# Computed Substitutions in a Three-Helix Minibinder Against a FabA-like Domain Protein

The target was a FabA-like domain protein from *Lactobacillus*; the sequence shown may be one domain of it. Proteins of this family are best known from fatty acid synthesis. Every structure and every effect on binding described here was computed by a prediction model, and none was measured at the bench.

Target sequence: MNIKLFVNQNKAVDQVTINAAEIKQLTGNQSPLSLLDQVLEIDPGKSLVGLKNVSANESYFAGHFPGNPVMPGVLIIQTGIEAVQVLNGAKWHGKLSEIKKARFRKMVKPGDQLEIKISKKDSEIYEAKAMLNDDVACSVELLFS

Starting binder, 63 residues: MTEEEIKKARKESQPLIDALEKAGPNTKLFKELTEILIKAAKSPEEFLKAFFNEGPDVEITND

Predicted complex (target, then binder):
Amino acid sequence: MNIKLFVNQNKAVDQVTINAAEIKQLTGNQSPLSLLDQVLEIDPGKSLVGLKNVSANESYFAGHFPGNPVMPGVLIIQTGIEAVQVLNGAKWHGKLSEIKKARFRKMVKPGDQLEIKISKKDSEIYEAKAMLNDDVACSVELLFS
Amino acid sequence: MTEEEIKKARKESQPLIDALEKAGPNTKLFKELTEILIKAAKSPEEFLKAFFNEGPDVEITND
């Protein structure tokens, strides 16, 4: 299905595809630590679905670990934080204060594609899930102040 | 974690931080996230398994 068709027909502002350059502008993050590649769906103030393509050529694989490349869990979490920054917009000044219930169920490797799902649970609490196909590879609660 | 356990966690995570700084200049969010993850973990082993994603069924428990 072509995402353009959904956005174009009703001029709806809450069905938006956001690309990597726009994400960098919204978050203020820079390569190589602007990890979120695309926003596929966004419900402002509520939820977001984004995409992370795990490329073999990413900077963090040089030295982590020769012969066994695995995306560091901390960087999976940072991808989720970037998605929260996008969800709340460029003028949002929230600062990460706590991480709770971080679970890593699957190793993430070059060639994998992560679907990043963000849900706002409370005024300051966000649930982040990194999906590998239909499986939850990582889940975490992120608290911002 | 105790002060010595925190020092161990920082020491063993430093090579990734160094590699990212070599690849690009702006690591501020990553460093802040790393410190928050250190504070969330109960032990260096728990932190490092999560930090590096070193195997199935890794969990940070906040107490």
């Amino acid at each position: 299905m072509n995402i353009k068709l959904f956005v174009n027909q009703n001029k709806a502002v809450d069905q938006v595809t956001i690309n990597a350059a726009e994400i960098k502008q919204l978050t203020g993050n820079q390569s190589p630590l602007s990890l979120l590649d695309q926003v596929l769906e966004i419900d402002p103030g509520k939820s977001l679905v984004g995409l992370k393509n795990v490329s073999a050529n990413e900077s963090y694989f040089a030295g982590h670990f020769p012969g066994n490349p695995v995306m560091p869990g901390v960087l999976i979490i940072q991808t989720g934080i970037e998605a929260v920054q996008v969800l709340n917009g460029a003028k949002w000044h929230g600062k990460l204060s706590e991480i709770k219930k971080a679970r890593f169920r699957k190793m993430v490797k070059p060639g994998d594609q992560l679907e990043i799902k963000i849900s706002k649970k409370d005024s300051e609490i966000y649930e982040a899930k990194a999906m590998l196909n239909d499986d939850v590879a990582c889940s975490v609660e992120l608290l911002f102040s | 974690m105790t002060e010595e356990e925190i020092k161990k966690a920082r020491k063993e995570s430093q090579p990734l931080i160094d590699a990212l700084e070599k690849a690009g200049p702006n690591t501020k969010l990553f460093k802040e996230l790393t410190e928050i993850l250190i504070k969330a973990a109960k032990s260096p082993e728990e932190f490092l398994k999560a930090f590096f994603n070193e195997g199935p069924d890794v969990e940070i428990t906040n107490d």

The site poses a mixed chemical problem. Target residues L33, Y60, F65, V74, I77 and I81 offer a greasy surface that calls for nonpolar side chains. Beside it runs a strand, K95 to F104, that is rich in lysine and arginine but also carries E98, and whose backbone can pair with another strand. A binder must therefore bury nonpolar groups, place charge with care and keep its own strand in register.

The starting binder met the site with three helices and a short C-terminal strand, residues 58 to 62. Its L33, on helix 2, lay among target V74, I77, Q78 and I81, while its strand paired with F104 and A102. This design was the first incumbent.

## 1. L16Y

In the L16Y variant, the bond with the target was predicted to be about as strong as in the incumbent, which was retained. Binder L16, on helix 1, had touched target Y60 and P72. Y16 kept only the P72 contact. Tyrosine's ring is still largely nonpolar, which may be why the substitution cost little.

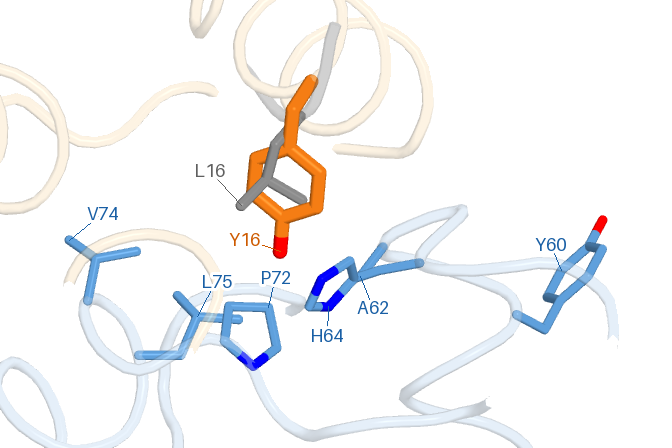
Close-up of L16Y, with the old side chain in gray, the new one in orange and target residues including Y60, P72 and V74 in blue. Here and below, any dashes link polar atoms that lie close in one sampled model; the text counts only contacts that most of the models share.

## 2. E54T

E54T — predicted call: no real difference, so the incumbent stayed. E54, in the loop after helix 3, had only grazed target F65; T54 rested against it. Elsewhere, binder L29 lost Q78, D57 lost its backbone pairing with F104, and V58 lost its side-chain contact with F104. The small gain at F65 may have been offset by these losses.

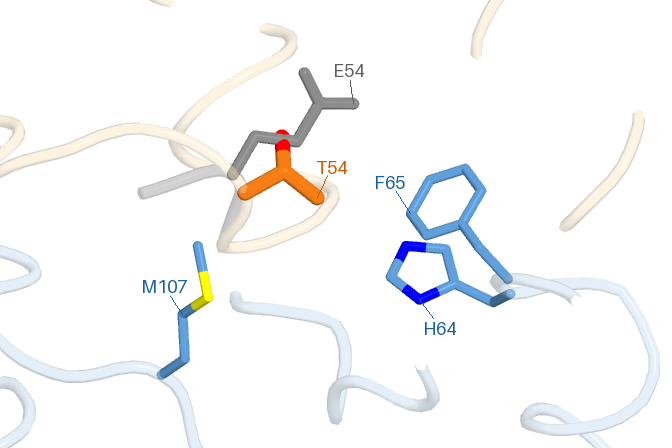
Close-up of E54T near target residues H64, F65 and M107.

## 3. N26I/I60R

Predicted effect on affinity, N26I/I60R: detrimental. The incumbent was kept. In the loop after helix 1, I26 gained a nonpolar contact with target L33. On the strand, I60 had paired through its backbone with A102, whereas R60 made no lasting contact with the target. D57 and V58 also lost their backbone pairing with F104. Placing arginine beside a strand rich in lysine and arginine probably introduced repulsion, although the two substitutions were not separated.

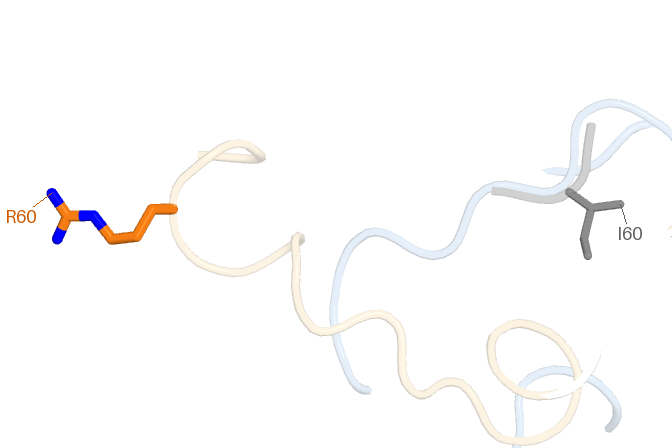
Close-up of I60R, with the old binder laid onto the new pose and no target residue close enough to be drawn.

## 4. T27D

In the T27D variant, the bond with the target was predicted to be roughly as strong as in the incumbent, which was not replaced. T27, in the loop before helix 2, had leaned on target L33; D27 hardly reached it. Binder L37 lost I99, while I60 gained a backbone pairing with K101. A charged aspartate suits a leucine poorly, but the original contact was probably too small to matter much.

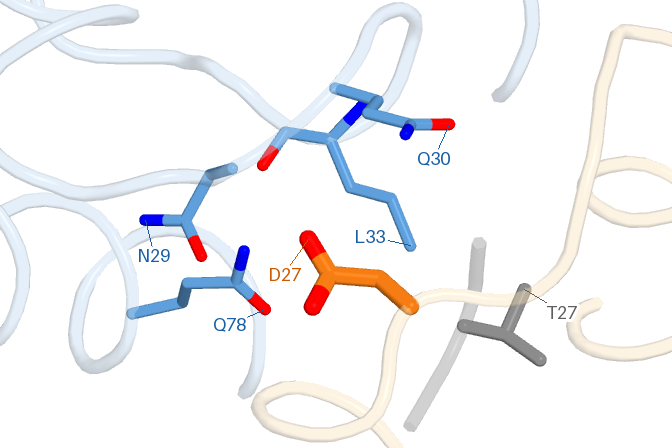
Close-up of T27D near target residues N29, Q30, L33 and Q78.

## 5. L33F

L33F — predicted call: worse, and the incumbent stood. F33, on helix 2, kept all four contacts of the leucine, with target V74, I77, Q78 and I81, and added L96 and I99. Around it, however, T27 lost target L33, L29 lost Q78, and F52 lost F65. The larger ring may have pushed neighboring parts of the binder out of place, so more contact at one position did not mean a better predicted interface.

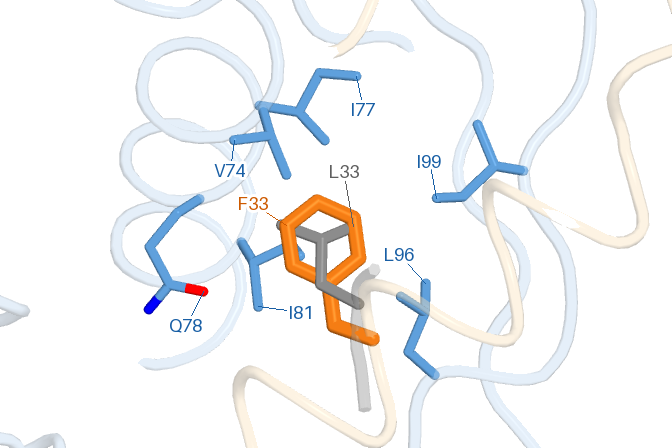
Close-up of L33F among target residues V74, I77, Q78, I81, L96 and I99.

## 6. P25A/E59D

Predicted effect on affinity, P25A/E59D: strongly beneficial. This variant became the incumbent. P25, in the loop after helix 1, had merely brushed S31; A25 settled against target P32 and L33. On the strand, E59 had formed a salt bridge with R103, and D59 formed one with R105 instead. Both acids suit this basic stretch, but three contacts made by L20, T27 and L29 disappeared. The contacts do not fully explain so large a gain, nor show which substitution produced it.

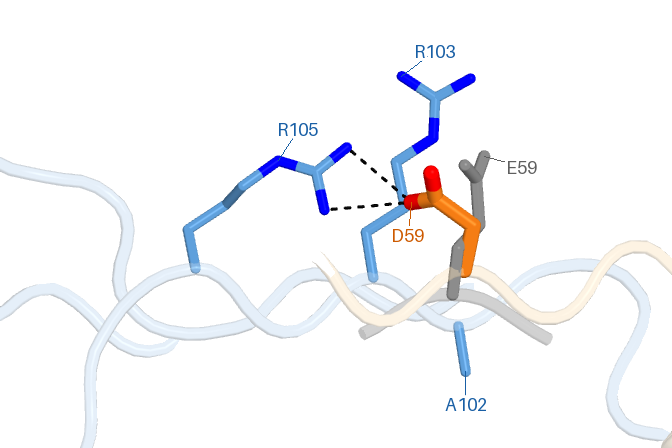
Close-up of E59D near target residues A102, R103 and R105.

## 7. A23R/A50L

In the A23R/A50L variant, the bond with the target was predicted to be weaker than in the incumbent, which was retained. R23, at the end of helix 1, gained a contact with S59. On helix 3, L50 kept A50's contact with F104 and added a backbone bond with G73. Meanwhile V58 lost F104, and the N53 side chain exchanged its hydrogen bond to the K106 backbone for one to M71. Larger side chains may have disturbed this close fit, but the pair leaves the cause open.

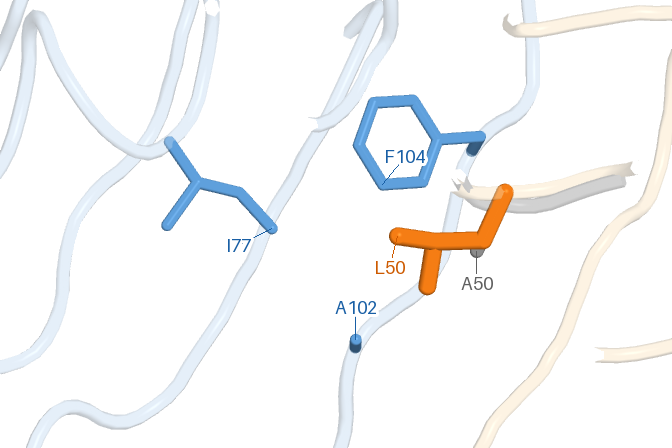
Close-up of A50L near target residues I77, A102 and F104.

## 8. L29M/T61E

L29M/T61E — predicted call: better, making this the new incumbent. L29, at the start of helix 2, had scarcely met N29, and M29 made no lasting contact. On the strand, T61 had only skimmed K100, whereas E61 lay along K101 and formed a salt bridge with R103. D57 lost its salt bridge with R105, and L16 regained Y60. The new acid matches its basic neighbors and may account for the gain, though L29M was never tested apart from it.

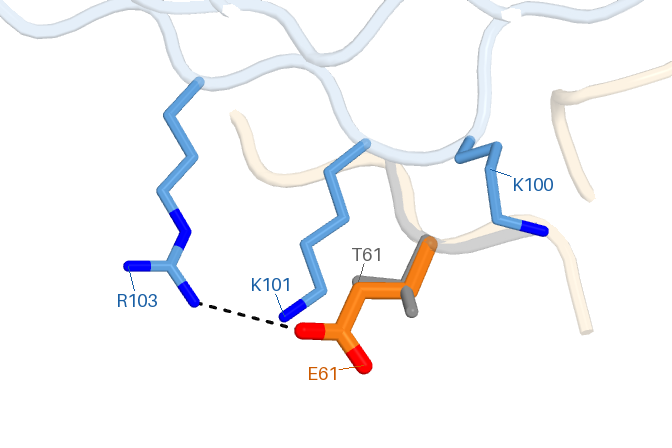
Close-up of T61E near target residues K100, K101 and R103.

## 9. E54D

Predicted effect on affinity, E54D: beneficial. The variant replaced the incumbent. E54 had touched F65; D54 touched both F65 and V70. Next to it, N53 moved from V70 to F104. Aspartate is shorter than glutamate but keeps the charge, and that combination may suit this loop: threonine, also smaller but uncharged, had only matched an earlier incumbent.

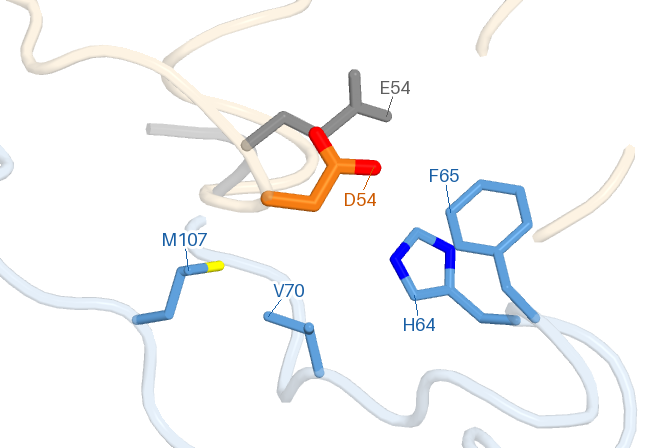
Close-up of E54D near target residues H64, F65, V70 and M107.

## 10. F51V/N53Q

In the F51V/N53Q variant, the bond with the target was predicted to be far weaker than in the incumbent, which was kept. F51, on helix 3, had rested on V74 and made backbone bonds with G73 and V74; V51 retained only the bond with G73. Q53 touched V70, G73 and F104 but lost N53's side-chain hydrogen bond to the K106 backbone. The salt bridge between E32 and K95 also vanished. Loss of the aromatic ring is a plausible contributor, but the two substitutions cannot be told apart.

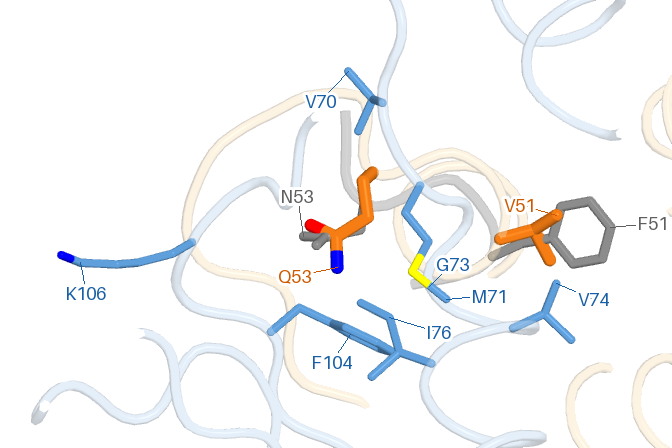
Close-up of F51V and N53Q near target residues V70, G73, V74, F104 and K106.

## 11. N26S/D57Q

N26S/D57Q — predicted call: about even, with no change of incumbent. S26, like N26, only grazed target L33. In the loop before the strand, D57 had lain against R105; Q57 did the same and added a side-chain hydrogen bond to the R105 backbone. V58 lost its own backbone bond to R105. That gain and loss may have roughly cancelled.

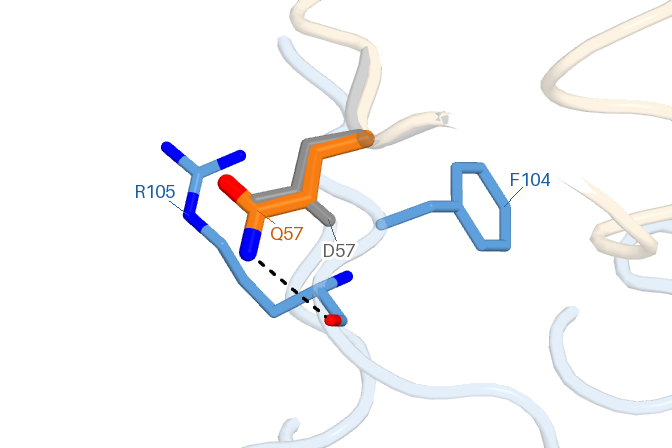
Close-up of D57Q near target residues F104 and R105.

## 12. N62E

Predicted effect on affinity, N62E: strongly detrimental. The incumbent remained. N62, near the end of the strand, had hydrogen-bonded through its side chain to the I99 backbone and paired through its own backbone with K100. E62 still touched K100 but lost both bonds and brought its negative charge close to target E98. Repulsion between the two acids probably contributed. The E32 salt bridge with K95 was lost as well.

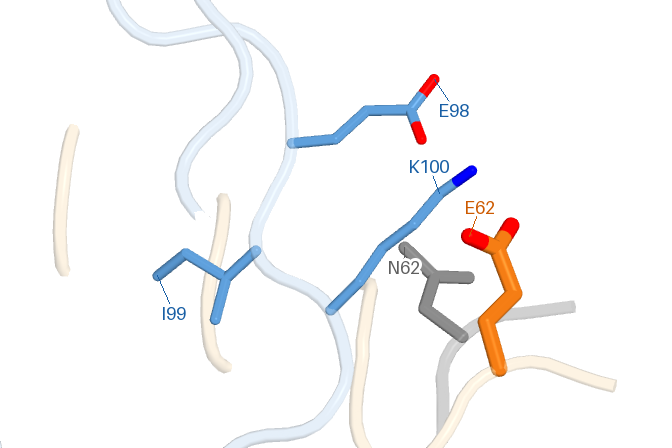
Close-up of N62E near target residues E98, I99 and K100.

## 13. A50M/I60F

In the A50M/I60F variant, the bond with the target was predicted to be much weaker than in the incumbent, which held its place. M50 still met F104. F60 kept the backbone pairing with A102 and added side-chain contacts with A102 and F104. Yet V58 lost both its F104 contact and its backbone bond to R105, and E32 lost K95. The added bulk near F104 may have displaced V58, but which substitution was responsible is unknown.

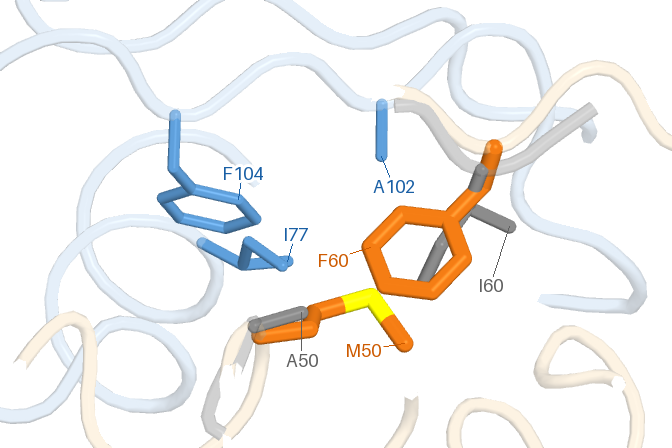
Close-up of A50M and I60F near target residues I77, A102 and F104.

## 14. I6K/D57G

I6K/D57G — predicted call: about equal, and the incumbent carried on. Neither I6 nor K6, on helix 1, made lasting contact with the target. G57 gave up D57's contact with R105 and only skimmed F104, while V58 lost its backbone bond to R105. Glycine has no side chain to replace the aspartate, so the original contact with R105 probably contributed little.

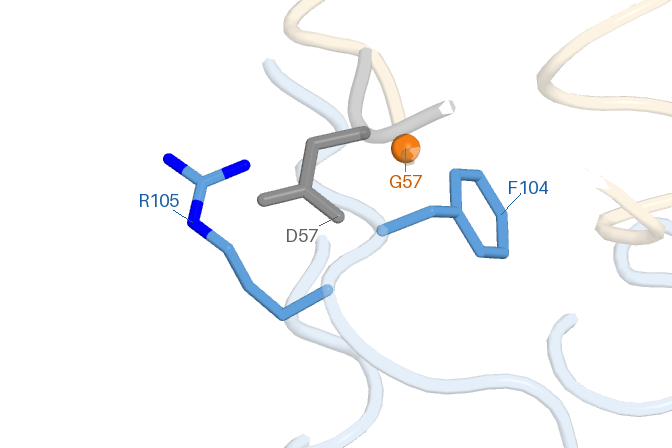
Close-up of D57G near target residues F104 and R105.

## 15. E32R/A40G

Predicted effect on affinity, E32R/A40G: strongly detrimental. The incumbent was retained. E32, on helix 2, had formed a salt bridge with K95; R32 lay against L96 instead. A40, farther along the helix, had hardly met I99, and G40 did not meet it at all. N62 also lost its backbone pairing with K100. Replacing an acid with a base beside a lysine turns attraction into likely repulsion, though A40G may have contributed.

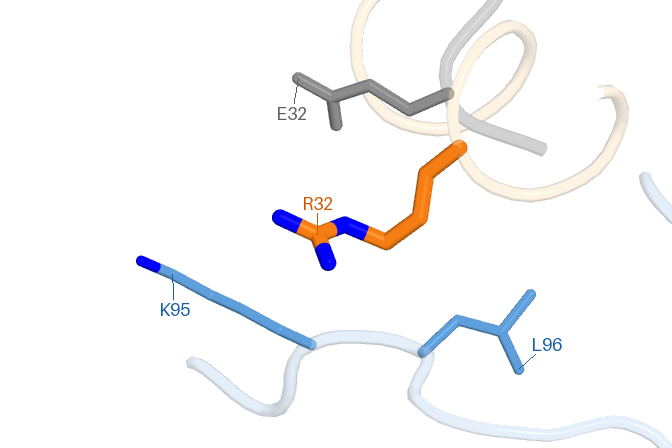
Close-up of E32R near target residues K95 and L96.

## 16. L37I/V58Y

In the L37I/V58Y variant, the bond with the target was predicted to be far weaker than in the incumbent, which was not displaced. On helix 2, L37 had touched I99; I37 touched V74. On the strand, Y58 kept V58's backbone bonds with F104 and R105 but lost the side-chain contact with F104. E32 again lost K95. Tyrosine may be too large for valine's place, but the pair does not isolate that effect.

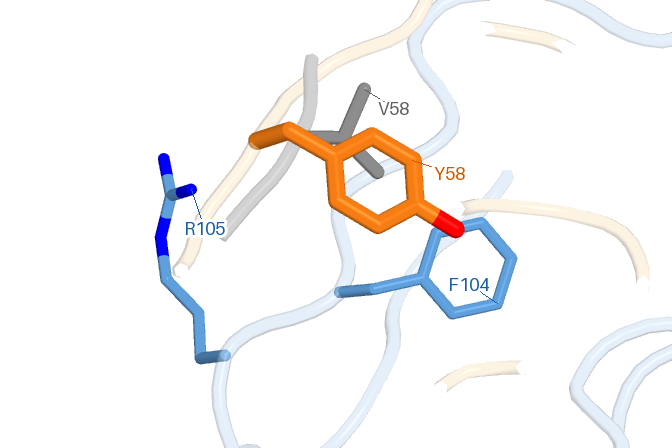
Close-up of V58Y near target residues F104 and R105.

## 17. F51Y

F51Y — predicted call: no clear difference, so the incumbent stood. Y51 preserved every contact of F51: the backbone bonds with G73 and V74, and the side-chain contact with V74. L37 also gained I77. Tyrosine keeps the aromatic ring, which may explain why this substitution was tolerated.

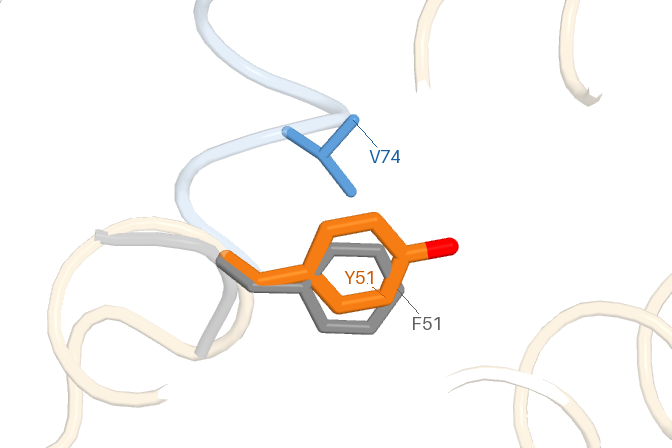
Close-up of F51Y near target residue V74.

## The best design

The overall best was the E54D variant, which carried P25A, L29M, E54D, E59D and T61E together. It was predicted to bind far more strongly than the starting binder.

Final binder: MTEEEIKKARKESQPLIDALEKAGANTKMFKELTEILIKAAKSPEEFLKAFFNDGPDVDIEND

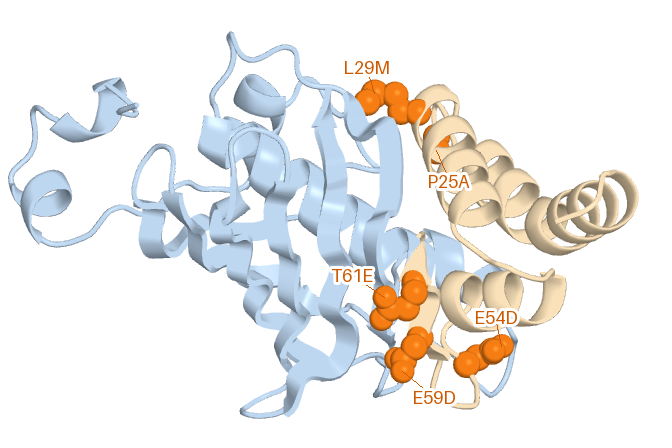
The whole final complex, with the target in pale blue, the binder in pale orange and the side chains that differ from the start as orange spheres.

## What this target wants from a binder

The predictions favor a nonpolar core on helix 2. Leucine at position 33 suited V74, I77 and I81 better than phenylalanine did. On helix 3, position 51 accepted either phenylalanine or tyrosine against V74; valine appeared only in a much weaker pair. Small alanine at position 50 is the cautious choice, since leucine and methionine both appeared in weaker variants, though never alone.

Along the strand, the predictions favor acids facing the basic residues: D59 with R105 and E61 with R103. Both arrived in improved pairs, so their separate shares are unknown. Acid is not welcome everywhere, however. Position 62 favored asparagine, and glutamate there sat close to E98. I60 and V58 are best left alone, because every substitution tried at either one came in a weaker pair.

E32 deserves protection. Its salt bridge with K95 was missing from every variant predicted to be far weaker, an association rather than proof of cause. At position 54, aspartate was favored over glutamate, and threonine brought no gain. Positions 16 and 27 tolerated the single substitutions tried, and position 57 tolerated two within pairs, so these look like freer places to vary. The main things to avoid are bases facing the lysines and arginines, acids near E98, and extra bulk that wins local contacts while disturbing the strand.